Interviewer: Which surface does this minibinder cover on its target, a DUF1310 family protein from Gemella?

The target is MKKRIVGTFAFIVAIGGVIYMKNNPRYKEIIKTVKTADTKGLYKKIILEKDKQAFTTKAKIKNYTIDYESIRGVGEKIFTRLIINNNSRFNINTLITPRENTYNIEKIEYSKELEKLLKSDDNNSMMT

The starting binder is MSEREEMLFYLRKAREKLKASGRVDLARLDELIARLENGEDINDPDFQVAFIMFFNLYGEDIEEALAQ

Designer: It covers a sheet face and part of the N-terminal helix. The binder's third helix lies across target F79 and N93, with acidic side chains reaching target R81 and R89. All structures and binding effects here are computed, not measured.

Interviewer: Do R to K at position 23 and M to F at position 53 enhance binding?

Designer: No, predicted binding is about the same, so the parent sequence stays. Binder F53 adds contact with target T94 but lacks methionine's backbone hydrogen bond to N93, while binder K23 lets go of target R89 and E113.

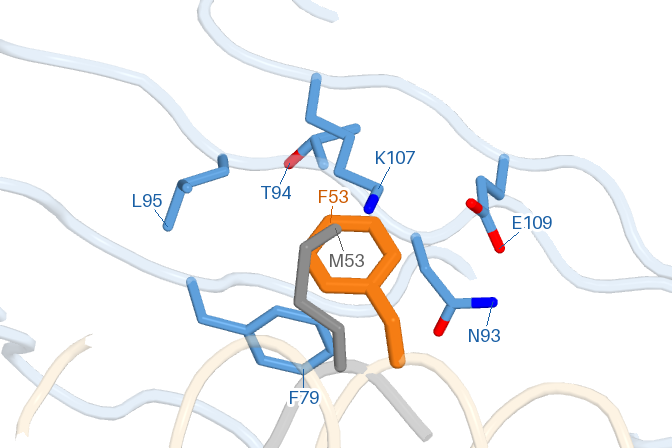
M to F at position 53 near target F79, N93 and L95, with the old side chain gray, the new orange and target residues blue. In every panel, a dashed line is a polar contact in that particular model; the description keeps to bonds found in a majority of the models.

Interviewer: What is the net effect of M to W at position 7, Y to T at position 58 and E to S at position 60?

Designer: A predicted loss, with no reliable placement of the binder. The mutations plausibly cost binder Y58's packing against target S111 and K112, and binder E60's salt bridge to target R81.

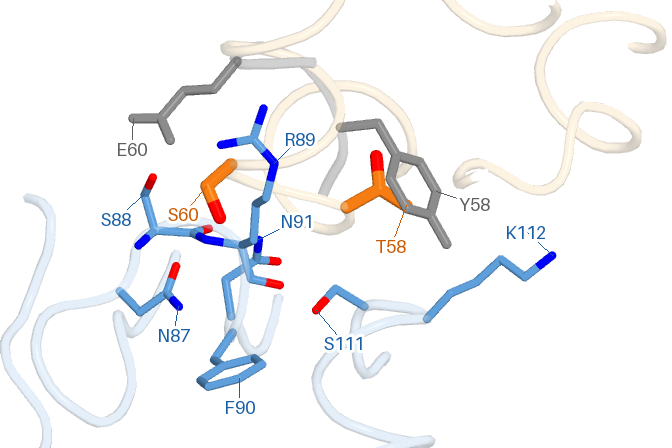
Y to T at position 58 and E to S at position 60, overlaid on the earlier pose near target S88, S111 and K112.

Interviewer: Which way do R to K at position 23 and F to A at position 51 push binding?

Designer: Downward, in the prediction, and the pose is uncertain. Alanine probably cannot replace the binder ring resting on target I15, though neither mutation is tested alone.

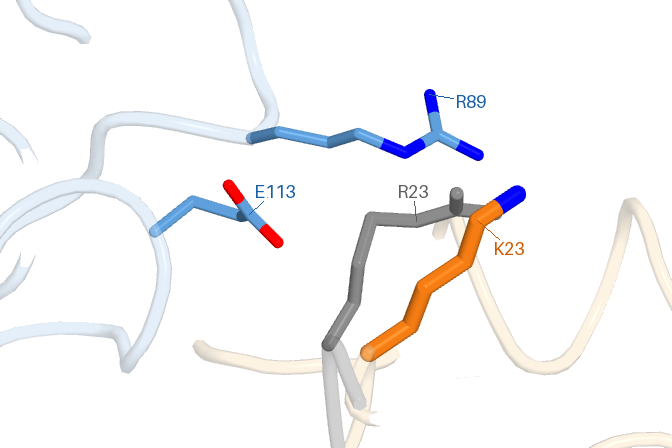
R to K at position 23, overlaid on the earlier pose near target R89 and E113.

Interviewer: Does the binder stick better with R to Q at position 23, E to D at position 60, E to H at position 64 and L to K at position 66?

Designer: No, modelled binding is far worse, and no dependable pose emerges. Both glutamates form salt bridges in the parent sequence, to target R81 and R89, so disturbing them together may be costly.

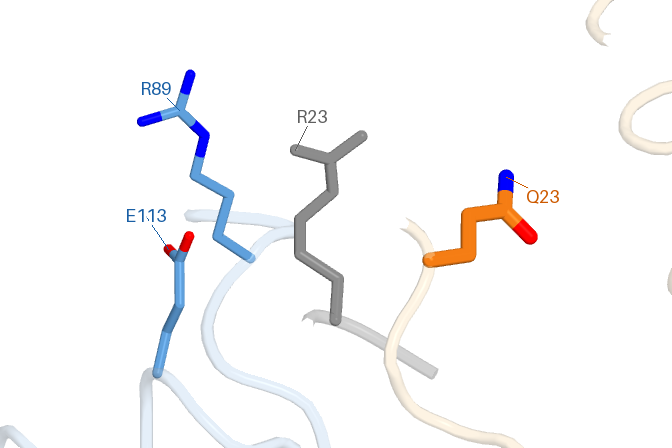
R to Q at position 23, beside target R89 and E113.

Interviewer: Is the binder stronger with L to Q at position 57, D to Q at position 61 and E to W at position 64?

Designer: No, it is predicted to be weaker. Its placement is unclear, but it gives up both acids that pair with target R89, and the leucine lying against target N93 and Y110.

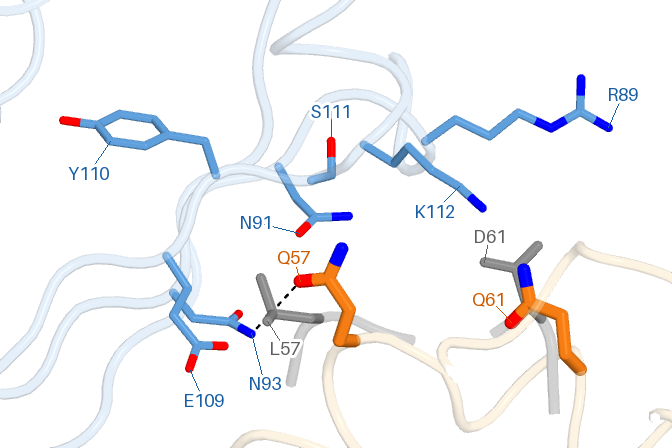
L to Q at position 57 and D to Q at position 61, near target R89, N93 and Y110.

Interviewer: Should I worry about V to F at position 49 and L to F at position 57?

Designer: Yes, binding is predicted to worsen sharply. The rings may crowd the target around F79 and N93, where the smaller side chains fit, but there is no trustworthy pose to confirm that.

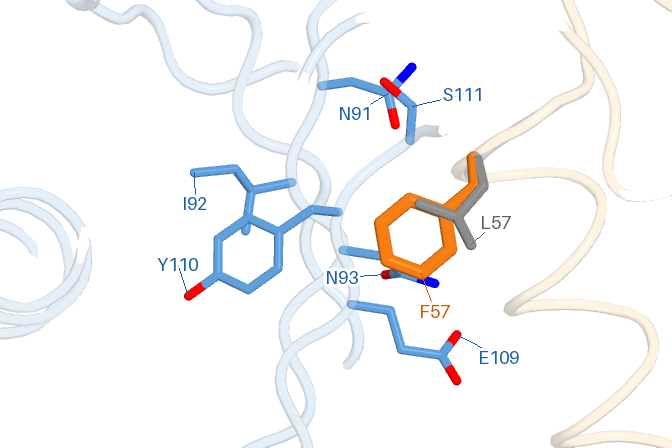
L to F at position 57, overlaid on the earlier pose near target N91, N93 and E109.

Interviewer: Do E to Q at position 6, F to Y at position 51 and G to K at position 59 enhance binding?

Designer: Yes, predicted binding improves greatly, and this becomes the parent sequence. Binder positions 6 and 51 release target F11 and I15, while binder K59 meets target R81 despite their like charges. The binder shifts, bringing its Q48 and V49 onto target V74, with V49 also reaching target L95. That packing may explain the gain, but no single mutation can take credit.

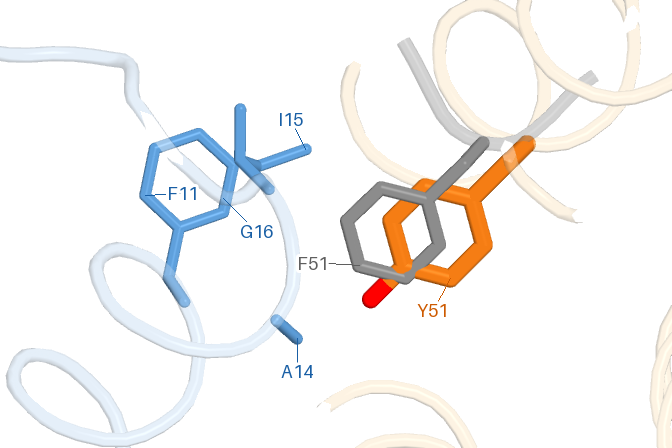
F to Y at position 51, beside target F11 and I15.

Interviewer: What is the net effect of Q to H at position 6, L to D at position 57 and E to K at position 64?

Designer: A large predicted loss. The binder sits differently, its D57 pairing with target R81 where leucine meets target S111. Reversing the charge at position 64 removes a salt bridge to target R89.

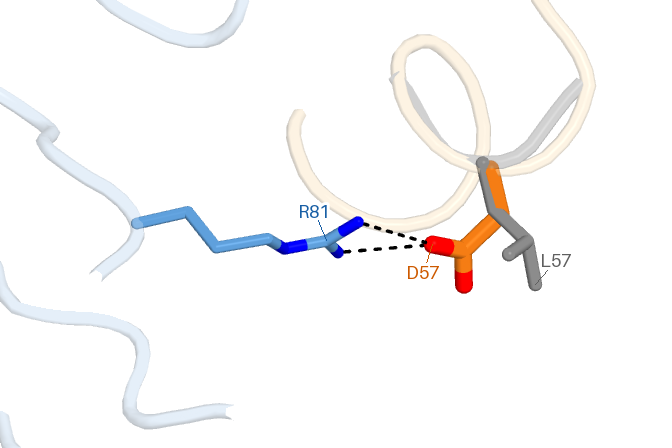
L to D at position 57 near target R81, with the old binder overlaid on the new pose.

Interviewer: Where does binding go with Q to E at position 6, V to I at position 49, I to Y at position 52 and E to D at position 60?

Designer: Downward, as modelled. Binder Y52 gains a hydrogen bond to the backbone of target S70, but the shorter acid at position 60 loses the bridge to target R81, and binder Q48 leaves target V74. Those losses may outweigh the new bond.

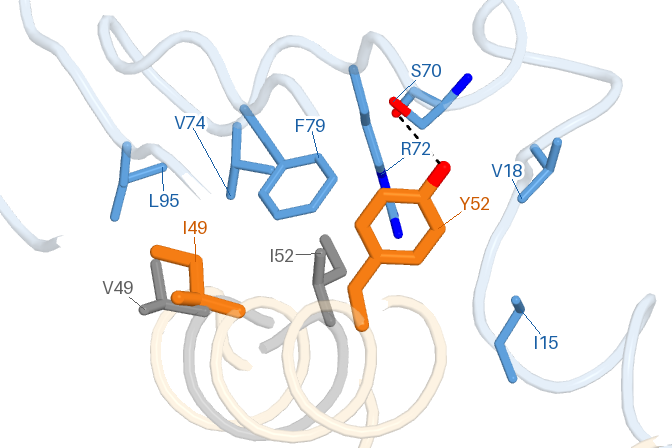
I to Y at position 52 and V to I at position 49, near target S70, V74 and F79.

Interviewer: Do Y to F at position 10 and L to K at position 57 make it stick better?

Designer: No, predicted binding worsens. On the target helix, the ring moves from V6 and A10 to F9. Binder K57 only grazes the sheet, apparently giving up leucine's packing on target S111 for little return.

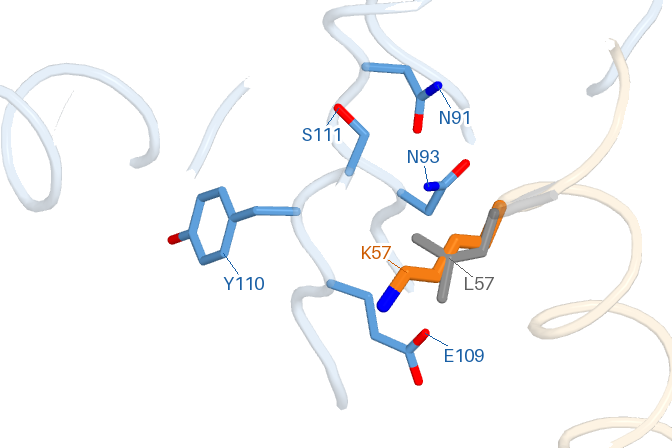
L to K at position 57, near target N91, E109 and S111.

Interviewer: Is it stronger with Y to F at position 10, I to L at position 52, M to F at position 53 and E to D at position 60?

Designer: Yes, it is predicted to be stronger and becomes the parent sequence. Binder F53 adds target T94 and L95 to its contacts, as a broad ring can on a sheet. Binder L52 keeps target R72 and F79, and binder F10 meets target F9 and V13, although binder D60 again lacks the bridge to target R81. Three of these mutations appear in earlier neutral or losing rounds, so the combination seems to matter.

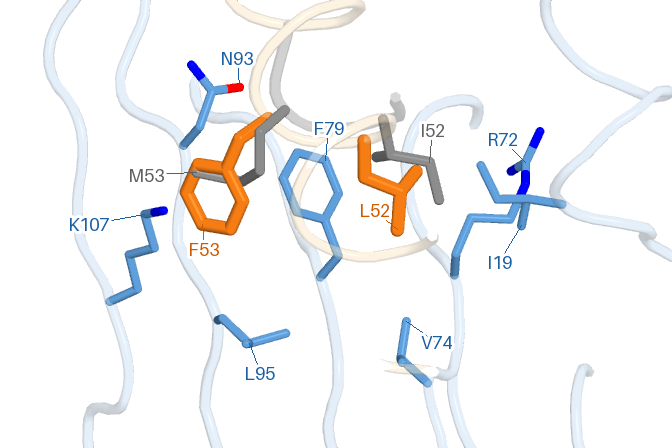
M to F at position 53 and I to L at position 52, near target R72, F79 and L95.

Interviewer: Should I worry about E to A at position 40 and L to I at position 52?

Designer: No, predicted binding hardly moves, and the parent sequence stays. Binder position 40 sits in a loop without lasting target contact, and either isomer at 52 rests against target R72 and F79.

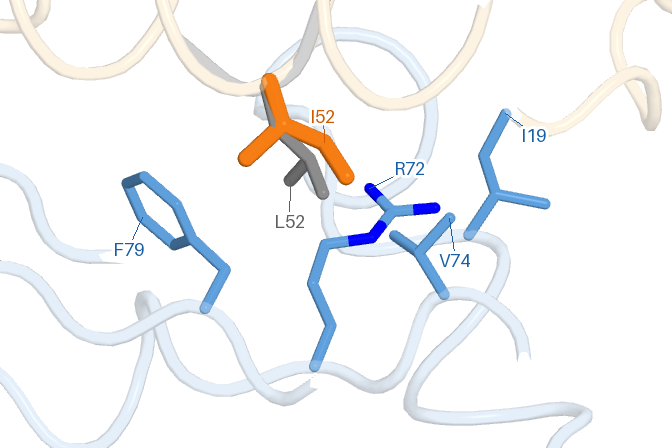
L to I at position 52, beside target R72 and F79.

Interviewer: Do F to W at position 47 and L to K at position 57 enhance binding?

Designer: Yes, modelled binding improves, and both enter the parent sequence. Neither ring at 47 holds on to the target. Binder K57 keeps the backbone hydrogen bond to target N91 and packing on S111, and adds a salt bridge to target E109. The earlier lysine round lacks that bridge, so the intervening mutations may position it better, though an indirect effect of tryptophan remains possible.

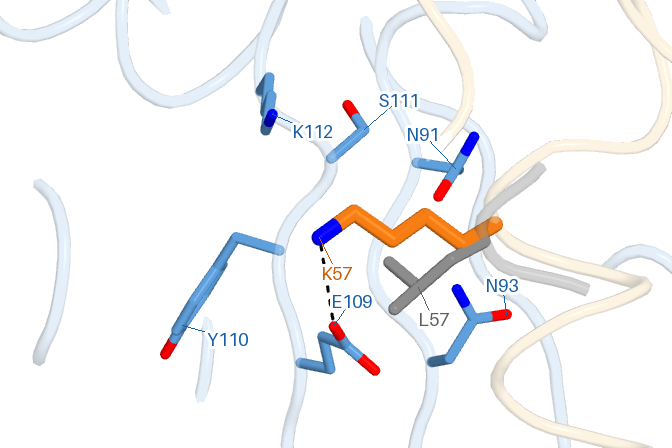
L to K at position 57, beside target N91, E109 and S111.

Interviewer: What is the net effect of R to E at position 28 and L to I at position 52?

Designer: A large computed loss. Binder R28, on the second helix, pairs with target E109, and glutamate puts a like charge there instead. Since isoleucine at 52 keeps its contacts and is tolerated earlier, the charge reversal is the likely cause.

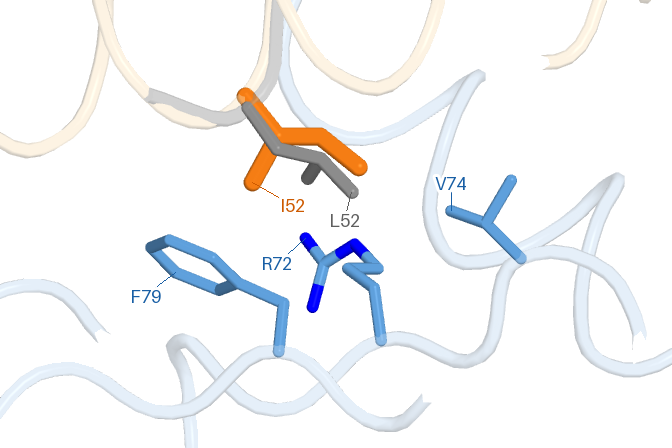
L to I at position 52, near target R72, V74 and F79.

Interviewer: Which way do Q to W at position 48 and I to V at position 62 push binding?

Designer: Downward, by prediction. Binder position 48 trades target V74 for I19, while position 62 makes no lasting contact either way. Losing that hold on the sheet may be responsible.

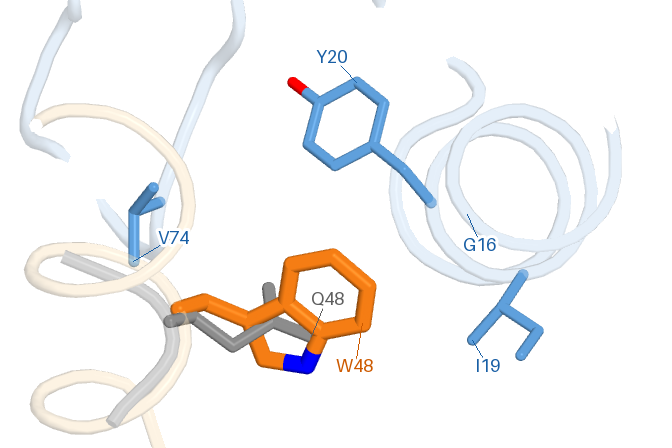
Q to W at position 48, near target I19 and V74.

Interviewer: Does it stick better with Q to R at position 6 and Y to H at position 51?

Designer: No, expected binding stays roughly level, so the parent sequence stands. Binder position 6 loses target I15, and position 51 only brushes the target helix with either ring, suggesting these contacts matter little.

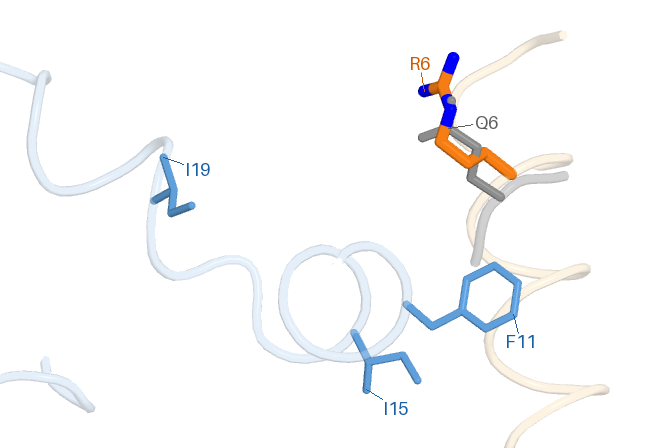
Q to R at position 6, near target F11, I15 and I19.

Interviewer: Is it stronger with E to D at position 3, Q to F at position 6, Y to E at position 51 and D to G at position 60?

Designer: No, it is predicted to be far weaker. Glycine loses aspartate's hydrogen bond to target S88 and may loosen the helix. Binder K57 also loses target N91 and S111, and position 6 leaves target I15.

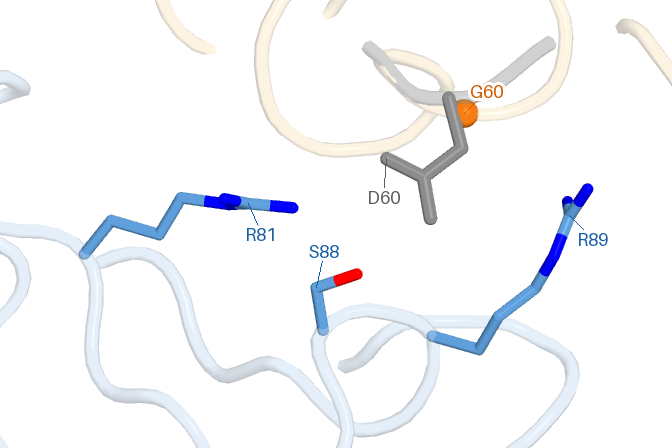
D to G at position 60, beside target R81, S88 and R89.

Interviewer: Should I worry about K to Y at position 13, V to R at position 49, K to T at position 57 and L to F at position 66?

Designer: Yes, predicted binding falls steeply. Binder position 49 loses the hydrophobic target pair V74 and L95, and position 57 loses its bridge to target E109. In a different pose, binder Y13 and F66 find target L95 and V74 respectively, apparently without compensating.

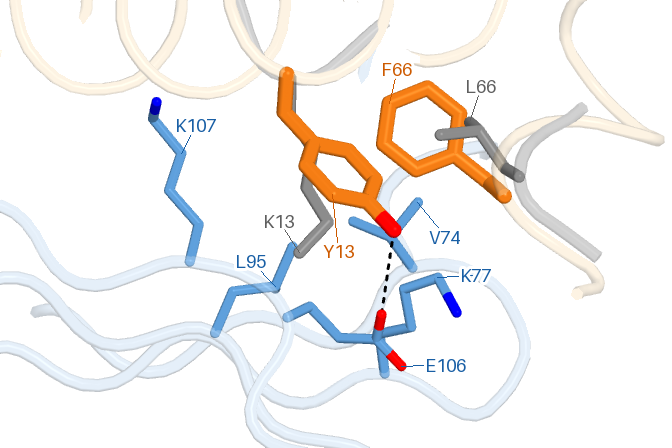
L to F at position 66 and K to Y at position 13 near target V74 and L95, with the old binder overlaid on the new pose.

Interviewer: Which design comes out best?

Designer: The parent sequence from the round that adds binder W47 and K57, predicted to bind far better than the start, with a confidently modelled interface: MSEREQMLFFLRKAREKLKASGRVDLARLDELIARLENGEDINDPDWQVAYLFFFNKYKDDIEEALAQ

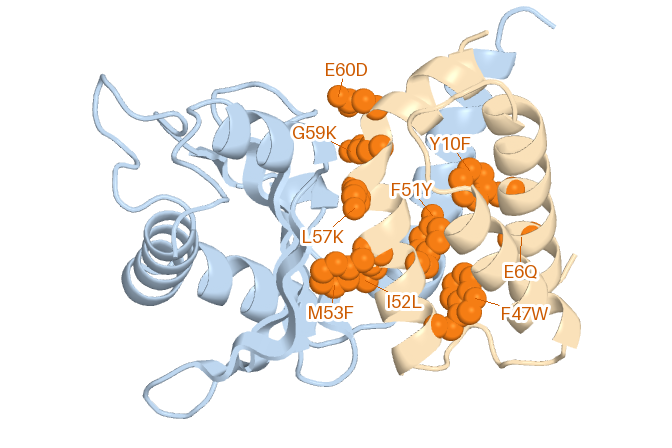
The final complex, with the target pale blue, the binder pale orange and side chains that differ from the start as orange spheres.

Interviewer: So what does this target want from a binder?

Designer: The predictions favor a helix with a hydrophobic center against the sheet: valine at 49 for target V74 and L95, leucine or isoleucine at 52 for target R72 and F79, and phenylalanine at 53 spanning target F79 to L95. Glutamine at 48 adds contact with target V74.

Around that center, they favor arginine at 28 and a well-placed lysine at 57 for target E109, and acids at 60, 61 and 64 for target S88 and R89. They disfavor an acid at 28, bulky replacements at 48 and 49, and stripping that acidic cluster. Every round combines mutations, so each preference is an inference that depends on the surrounding sequence.